The target is ribosomal RNA large subunit methyltransferase H from Porphyromonas gingivalis. Its binding site combines helical surfaces with neighbouring loops, and the binder is a helical miniprotein of 63 residues. All structures and outcomes here are computed predictions, and none has been measured in a laboratory.

Target sequence: MKIVLLVVGKTDSKLMAQATEEYIRRLSHYVSFEVEVIPDVRLGSKLSSEQQKDAEGREILARLRPSDSTVLLDERGREYSSMEFSAFLQKKMLTGTRRMVFVIGGPYGFSPAVQEAVADRISLSRMTFSHQMIRLFFTEQVYRAMTILNHEPYHHE

Starting binder: MSEEVLEKLSEEDRELVEEIEEAMERRGEYFAENPEYADPDIFRSIMEIMESVLEKLRERAEQ

In silico complex, binder last:
């Protein structure tokens, strides 16, 4: 199974990008994991929030495949413990999922079109975090899930 | 983070310190008000990650 983290815009901080890359390197021992970056769709700051969401939504949907298992990372989604998230990933692997896509939206959230096309939502936390923080936290949570599934000493109660 | 360390960091790095420290404070306040919604594993993981980034910033200040 390949895991794709689909994001809008680049990480602003080089240090945050390096921290995220460290977990990606660790993940390569367990699962194929990649980050796919949608370029920032703002052009001269003339777009309304709705227009920006719609433009981002079109780019998100264009990168999804019919066979994908897709989940939106959304604070209103289902909250998982680390053990529950590891079980979620394990189930996807055991049922033959080839491409598992997790989507982080832009600053204004997901367009109505994206919300209609993708039913499944997961919350990392009910609190709001910046894009670069969510990317780092999610990548670490995938690494933690892999260590749980492989009985590694990383995860502690 | 001490003012001495902050003075050695770039503006970008100081902004990152502020972002992280604000996030850590908000998270502490959130769980103080909502202890029944806290997931100790996820909370601990997020705090450890943020502390790790702050330590890397302190190391950068020494370079």
């Amino acid at each position: 199974m390949k895991i794709v983290l689909l994001v809008v815009g680049k990480t602003d901080s080089k240090l945050m990008a390096q921290a995220t890359e460290e977990y990606i390197r660790r993940l390569s021992h367990y699962v194929s994991f990649e980050v796919e970056v949608i370029p920032d769709v703002r052009l001269g700051s003339k777009l309304s929030s709705e227009q920006q969401k719609d433009a981002e939504g079109r780019e998100i949907l264009a990168r999804l495949r019919p066979s994908d298992s897709t989940v939106l990372l959304d604070e209103r989604g289902r909250e998982y413990s680390s053990m529950e998230f590891s079980a979620f990933l394990q189930k996807k692997m055991l049922t033959g999922t080839r491409r598992m896509v997790f989507v982080i939206g832009g600053p204004y959230g997901f367009s109505p079109a994206v919300q209609e096309a993708v039913a499944d939502r997961i919350s990392l936390s009910r609190m709001t975090f910046s894009h670069q923080m969510i990317r780092l936290f999610f990548t670490e949570q995938v690494y933690r899930a892999m260590t749980i599934l492989n009985h590694e000493p990383y995860h502690h109660e | 983070m001490s003012e001495e360390v902050l003075e050695k960091l770039s503006e970008e790095d100081r902004e990152l310190v502020e972002e992280i420290e604000e996030a850590m404070e908000r998270r502490g306040e959130y769980f103080a008000e909502n202890p029944e919604y806290a997931d100790p594993d996820i909370f601990r993981s997020i705090m450890e990650i943020m502390e790790s980034v702050l330590e890397k910033l302190r190391e950068r200040a020494e370079q």

In the starting model, the binder's second helix runs past target residues M127, F129 and M133. Its third helix lies against the target's L15, M16, L136 and F137.

The first candidate combines E19Q, I46V and V53W. Binder E19 hydrogen-bonds to target S130 and Q132 and touches M133, while I46 rests on target F129 and F137, and V53 on target M16. Predicted affinity falls sharply, and no reliable pose emerges. Tryptophan may be too large for position 53, although the other replacements could share the blame.

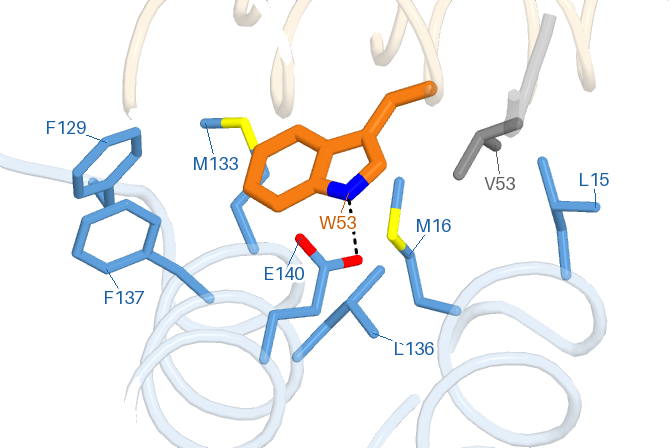
V53W near target M16, M133 and L136, with the old side chain gray, the new one orange and target residues blue. The close-ups each come from a single predicted structure, whose polar contacts are dashed; some don't hold up in repeat predictions, and the text doesn't count them.

Candidate 2 makes E19I, D41H and I46F, altering the same contacts at positions 19 and 46 and that of binder D41 with target H155. The combination is predicted to weaken binding, and its placement is uncertain. Isoleucine cannot form the glutamate's hydrogen bonds, which is one possible cause.

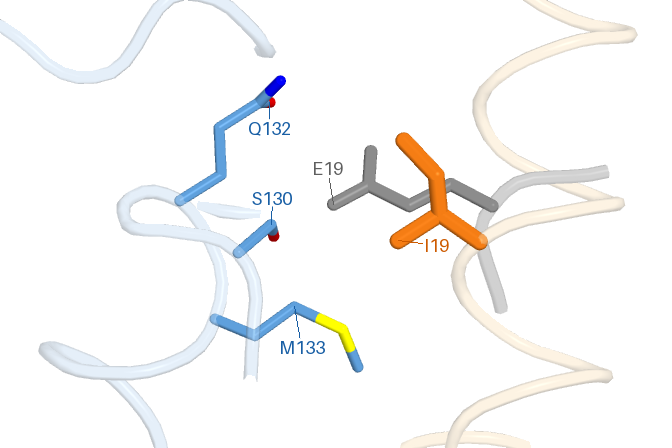
E19I beside target S130, Q132 and M133.

Candidate 3 carries only L57M, at a leucine lying against target L15. Predicted affinity is lower. There is no dependable pose to inspect, but flexible methionine may fit this hydrophobic contact less well than branched leucine.

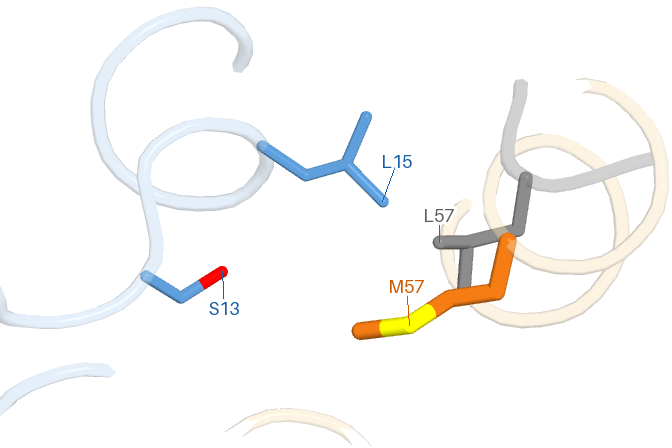
L57M with target S13 and L15.

Candidate 4 pairs I42L with I46H. Binder I42 only grazes target Y80, S82, L124 and Q141, whereas I46 sits on the target's two phenylalanines. Predicted affinity is essentially unchanged. L42 now meets target Q141 and H46 keeps target F137, but the second helix loses contact with target M133, so gains and losses may cancel.

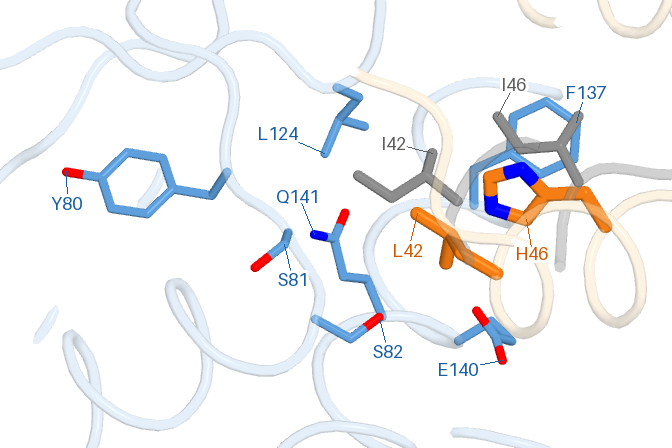
I42L and I46H among target L124, F137 and Q141.

Candidate 5 introduces D39M, R44L and V53I. Binder D39 touches target S81, R44 has no consistent partner, and V53 touches target M16. The modelled interface neither improves nor deteriorates. I53 additionally reaches target L136, while binder S45 loses its hydrogen bond to target E140.

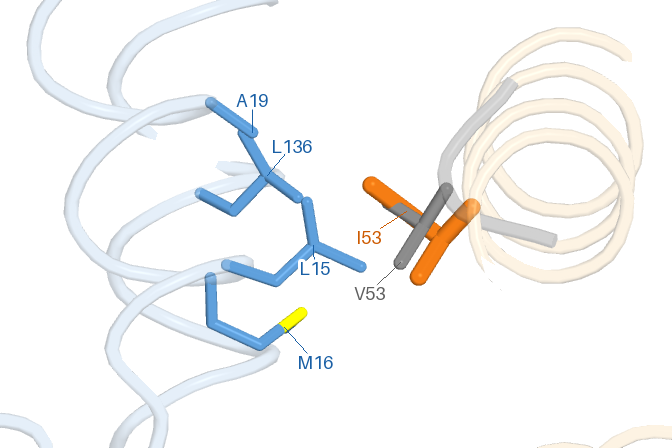
V53I with target L15, M16, A19 and L136.

In candidate 6, E19L replaces the glutamate bonded to target S130 and Q132, and I42W replaces the isoleucine that skims target L124 and Q141. The result is a predicted loss, without a trustworthy pose. Either the missing polar group or the bulky indole could be responsible.

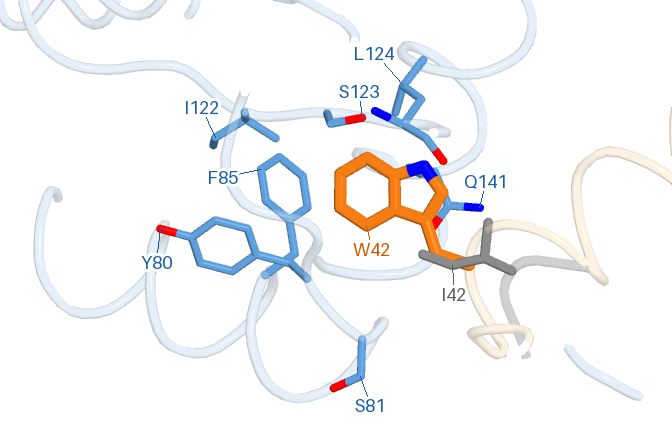
I42W near target Y80, F85, L124 and Q141.

Candidate 7, L57V, shortens a side chain resting on target L15. Predicted affinity is probably lower. Valine still reaches L15, although binder I49 loses contact with target F137. Together with L57M, this tentatively suggests that leucine's shape matters here as well as its hydrophobicity.

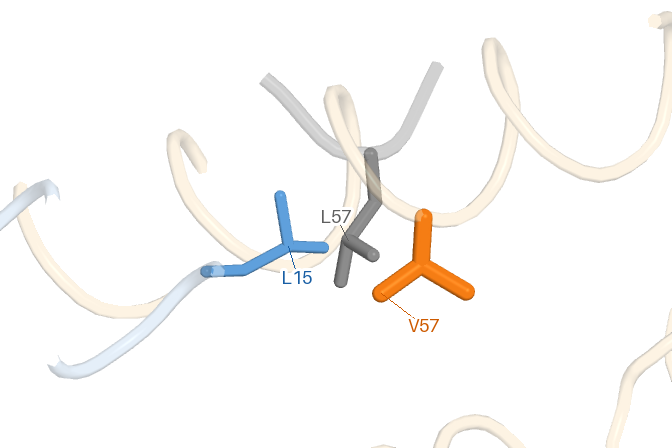
L57V beside target L15.

Candidate 8 combines E12Q, at a residue brushing target D12, S13 and K14, with D39S, at the contact with target S81. Predicted affinity stays about level. Q12 hydrogen-bonds to the backbone of target D12, but S39 makes only faint contact and the bond from binder S45 to target E140 disappears, perhaps offsetting it.

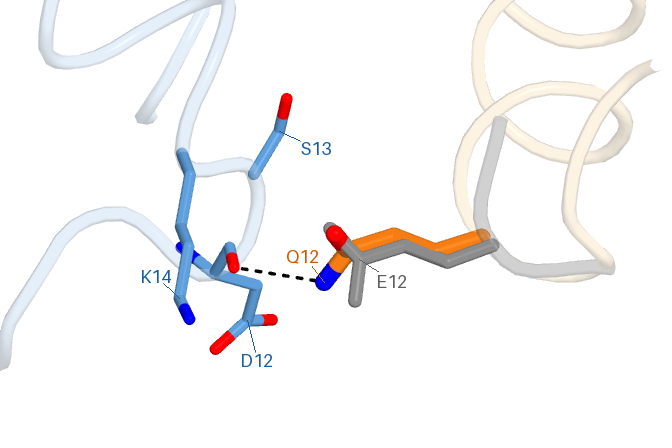
E12Q with target D12, S13 and K14.

Candidate 9 makes A23Y and V53Y, where the alanine lies against target F129 and M133 and the valine against target M16. The modelled interface deteriorates severely, and the binder cannot be placed with confidence. Crowding by one or both rings is plausible, as with V53W. The starting binder remains the best design so far.

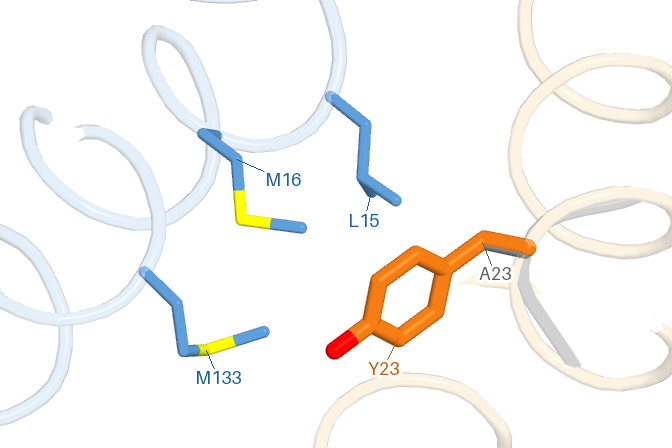
A23Y near target L15, M16 and M133, with the old binder superimposed on the new pose.

Candidate 10 pairs R27Y with I49L. Binder R27 hydrogen-bonds to target S125 and touches M127, and I49 contacts target L136, F137 and E140. The pair is predicted to strengthen binding and is carried forward. Y27 lies against target M127 and F129, while L49 trades target L136 for target Y23. Better nonpolar packing may outweigh the hydrogen bonds lost from binder positions 27 and 45, although neither replacement is tested alone.

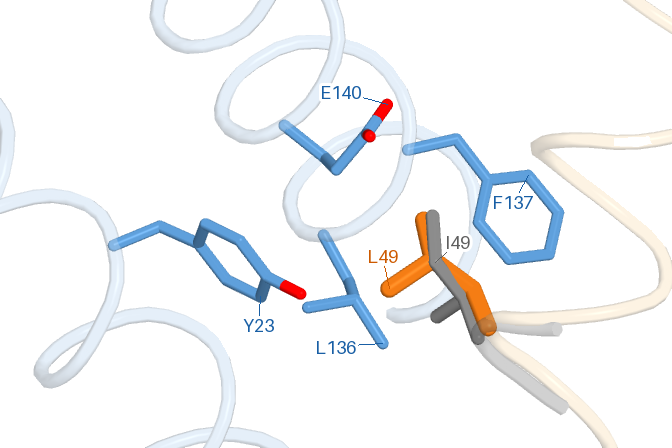
I49L among target Y23, L136, F137 and E140.

On this new background, candidate 11 adds E12H and M50W. Binder E12 lightly touches the stretch around target S13, and M50 contacts target F137 in the starting model. A large predicted loss follows, and both replacements are discarded. No pose is reliable, but tryptophan may overfill the space at position 50.

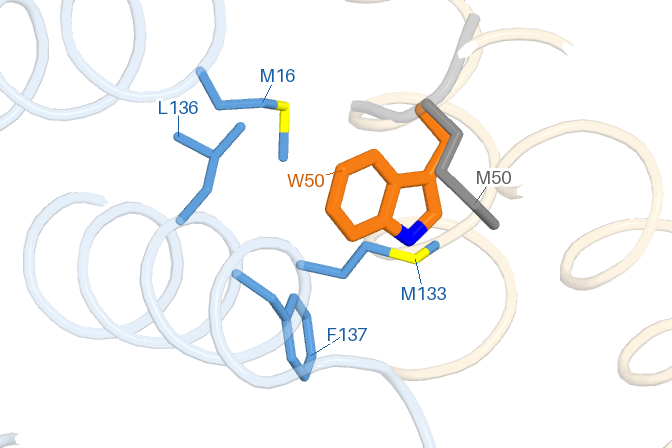
M50W near target M16, M133, L136 and F137.

Candidate 12 brings together I42L, at the loose contact near target Q141, and V53I, at the contact with target M16. Predicted affinity rises, making this the best design so far. L42 settles against target Q141, I53 extends to target L136, and binder Y30 gains a hydrogen bond to target E79. These modest changes in shape appear to fill gaps. Both replacements also occur in earlier neutral candidates, so their value may depend on the background or on the accompanying replacements.

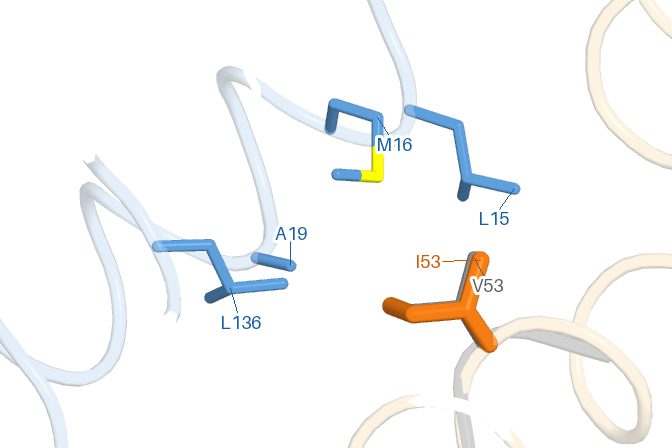
V53I beside target M16 and L136, with L15 and A19 also drawn.

Candidate 13 makes I20V, A23G and I46H. Binder I20 and A23 both touch target M133, and I46 contacts target F129 and F137. Predicted affinity is slightly higher, and all three are kept. V20 and G23 scarcely reach the target, while binder M50 now meets target F129 and M133. H46 hydrogen-bonds to the backbone of target L124 and lies against target F137 and Q141. That bond is not seen in candidate 4, so the surrounding replacements may help position the histidine.

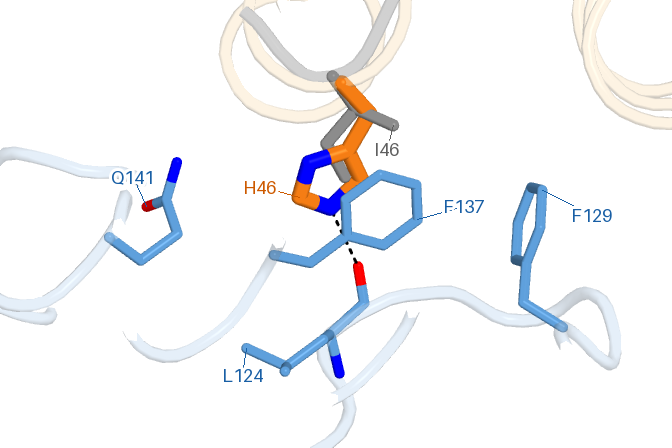
I46H among target L124, F129, F137 and Q141.

Candidate 14, H46W, replaces the histidine bonded to target L124. Predicted affinity hardly moves, and histidine stays. Tryptophan gives up that bond but contacts target F129 and F137, suggesting that aromatic packing can compensate for it.

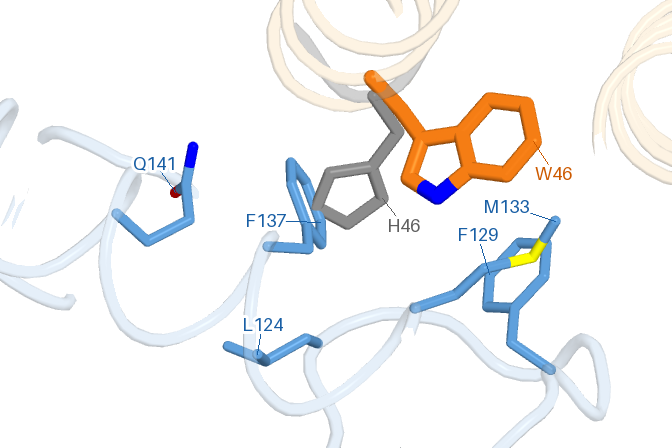
H46W with target L124, F129, M133 and F137.

Candidate 15 reverses a charge with R44E, at a residue now just within reach of target H156. There is no appreciable predicted gain or loss, and arginine is retained. E44 does hydrogen-bond to H156, but such a peripheral bond may be worth little in competition with water.

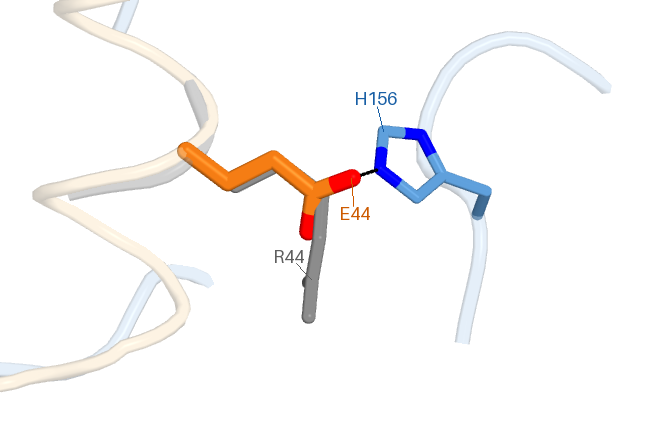
R44E beside target H156.

Candidate 16, Y30M, replaces a ring that lies on target R126 and M127. The modelled interface improves, and the replacement is adopted. M30 only brushes target M127, while binder Y37 takes up contact with target R126. The contacts do not clearly explain the gain, although removing the ring may let the binder's loop settle.

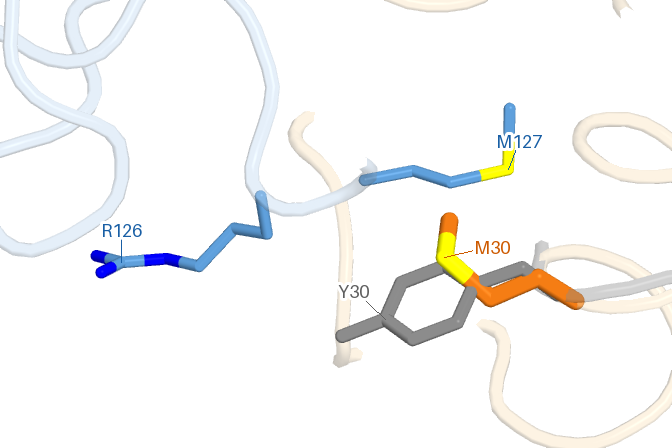
Y30M with target R126 and M127.

Candidate 16 is the best design overall, with far higher predicted affinity than the starting binder and a confidently modelled interface. It carries I20V, A23G, R27Y, Y30M, I42L, I46H, I49L and V53I.

Final binder: MSEEVLEKLSEEDRELVEEVEEGMERYGEMFAENPEYADPDLFRSHMELMESILEKLRERAEQ

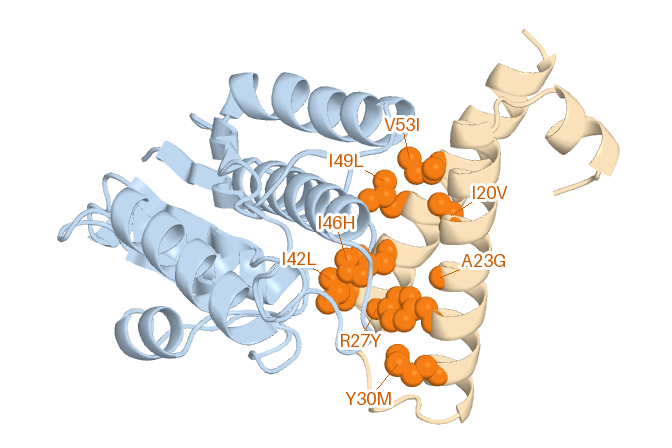
The final complex, with the target pale blue, the binder pale orange and the side chains that differ from the start as orange spheres.

The predictions favor a binder whose third helix presents medium-sized hydrophobic side chains. Binder L49, M50 and I53 cover the target surface formed by M16, Y23, F129, M133, L136 and F137. Binder L16 and L57 meet target L15, with leucine preferred at 57 over methionine and probably valine. Further along the site, the favored combination has tyrosine at 27 against target M127 and F129, leucine at 42 against target Q141, and methionine rather than tyrosine at 30. Small residues are tolerated at binder positions 20 and 23.

Among polar contacts, the predictions support keeping binder E19 against target S130 and Q132, since every candidate lacking it fares worse, though it is never replaced alone. Position 46 accepts either a histidine bonded to the target backbone or a tryptophan against the phenylalanines, while extra hydrogen bonds from positions 12 and 44 bring no evident benefit. The main thing to avoid appears to be a large aromatic side chain at binder position 23, 50 or 53, as each accompanies a large predicted loss, albeit always alongside other replacements.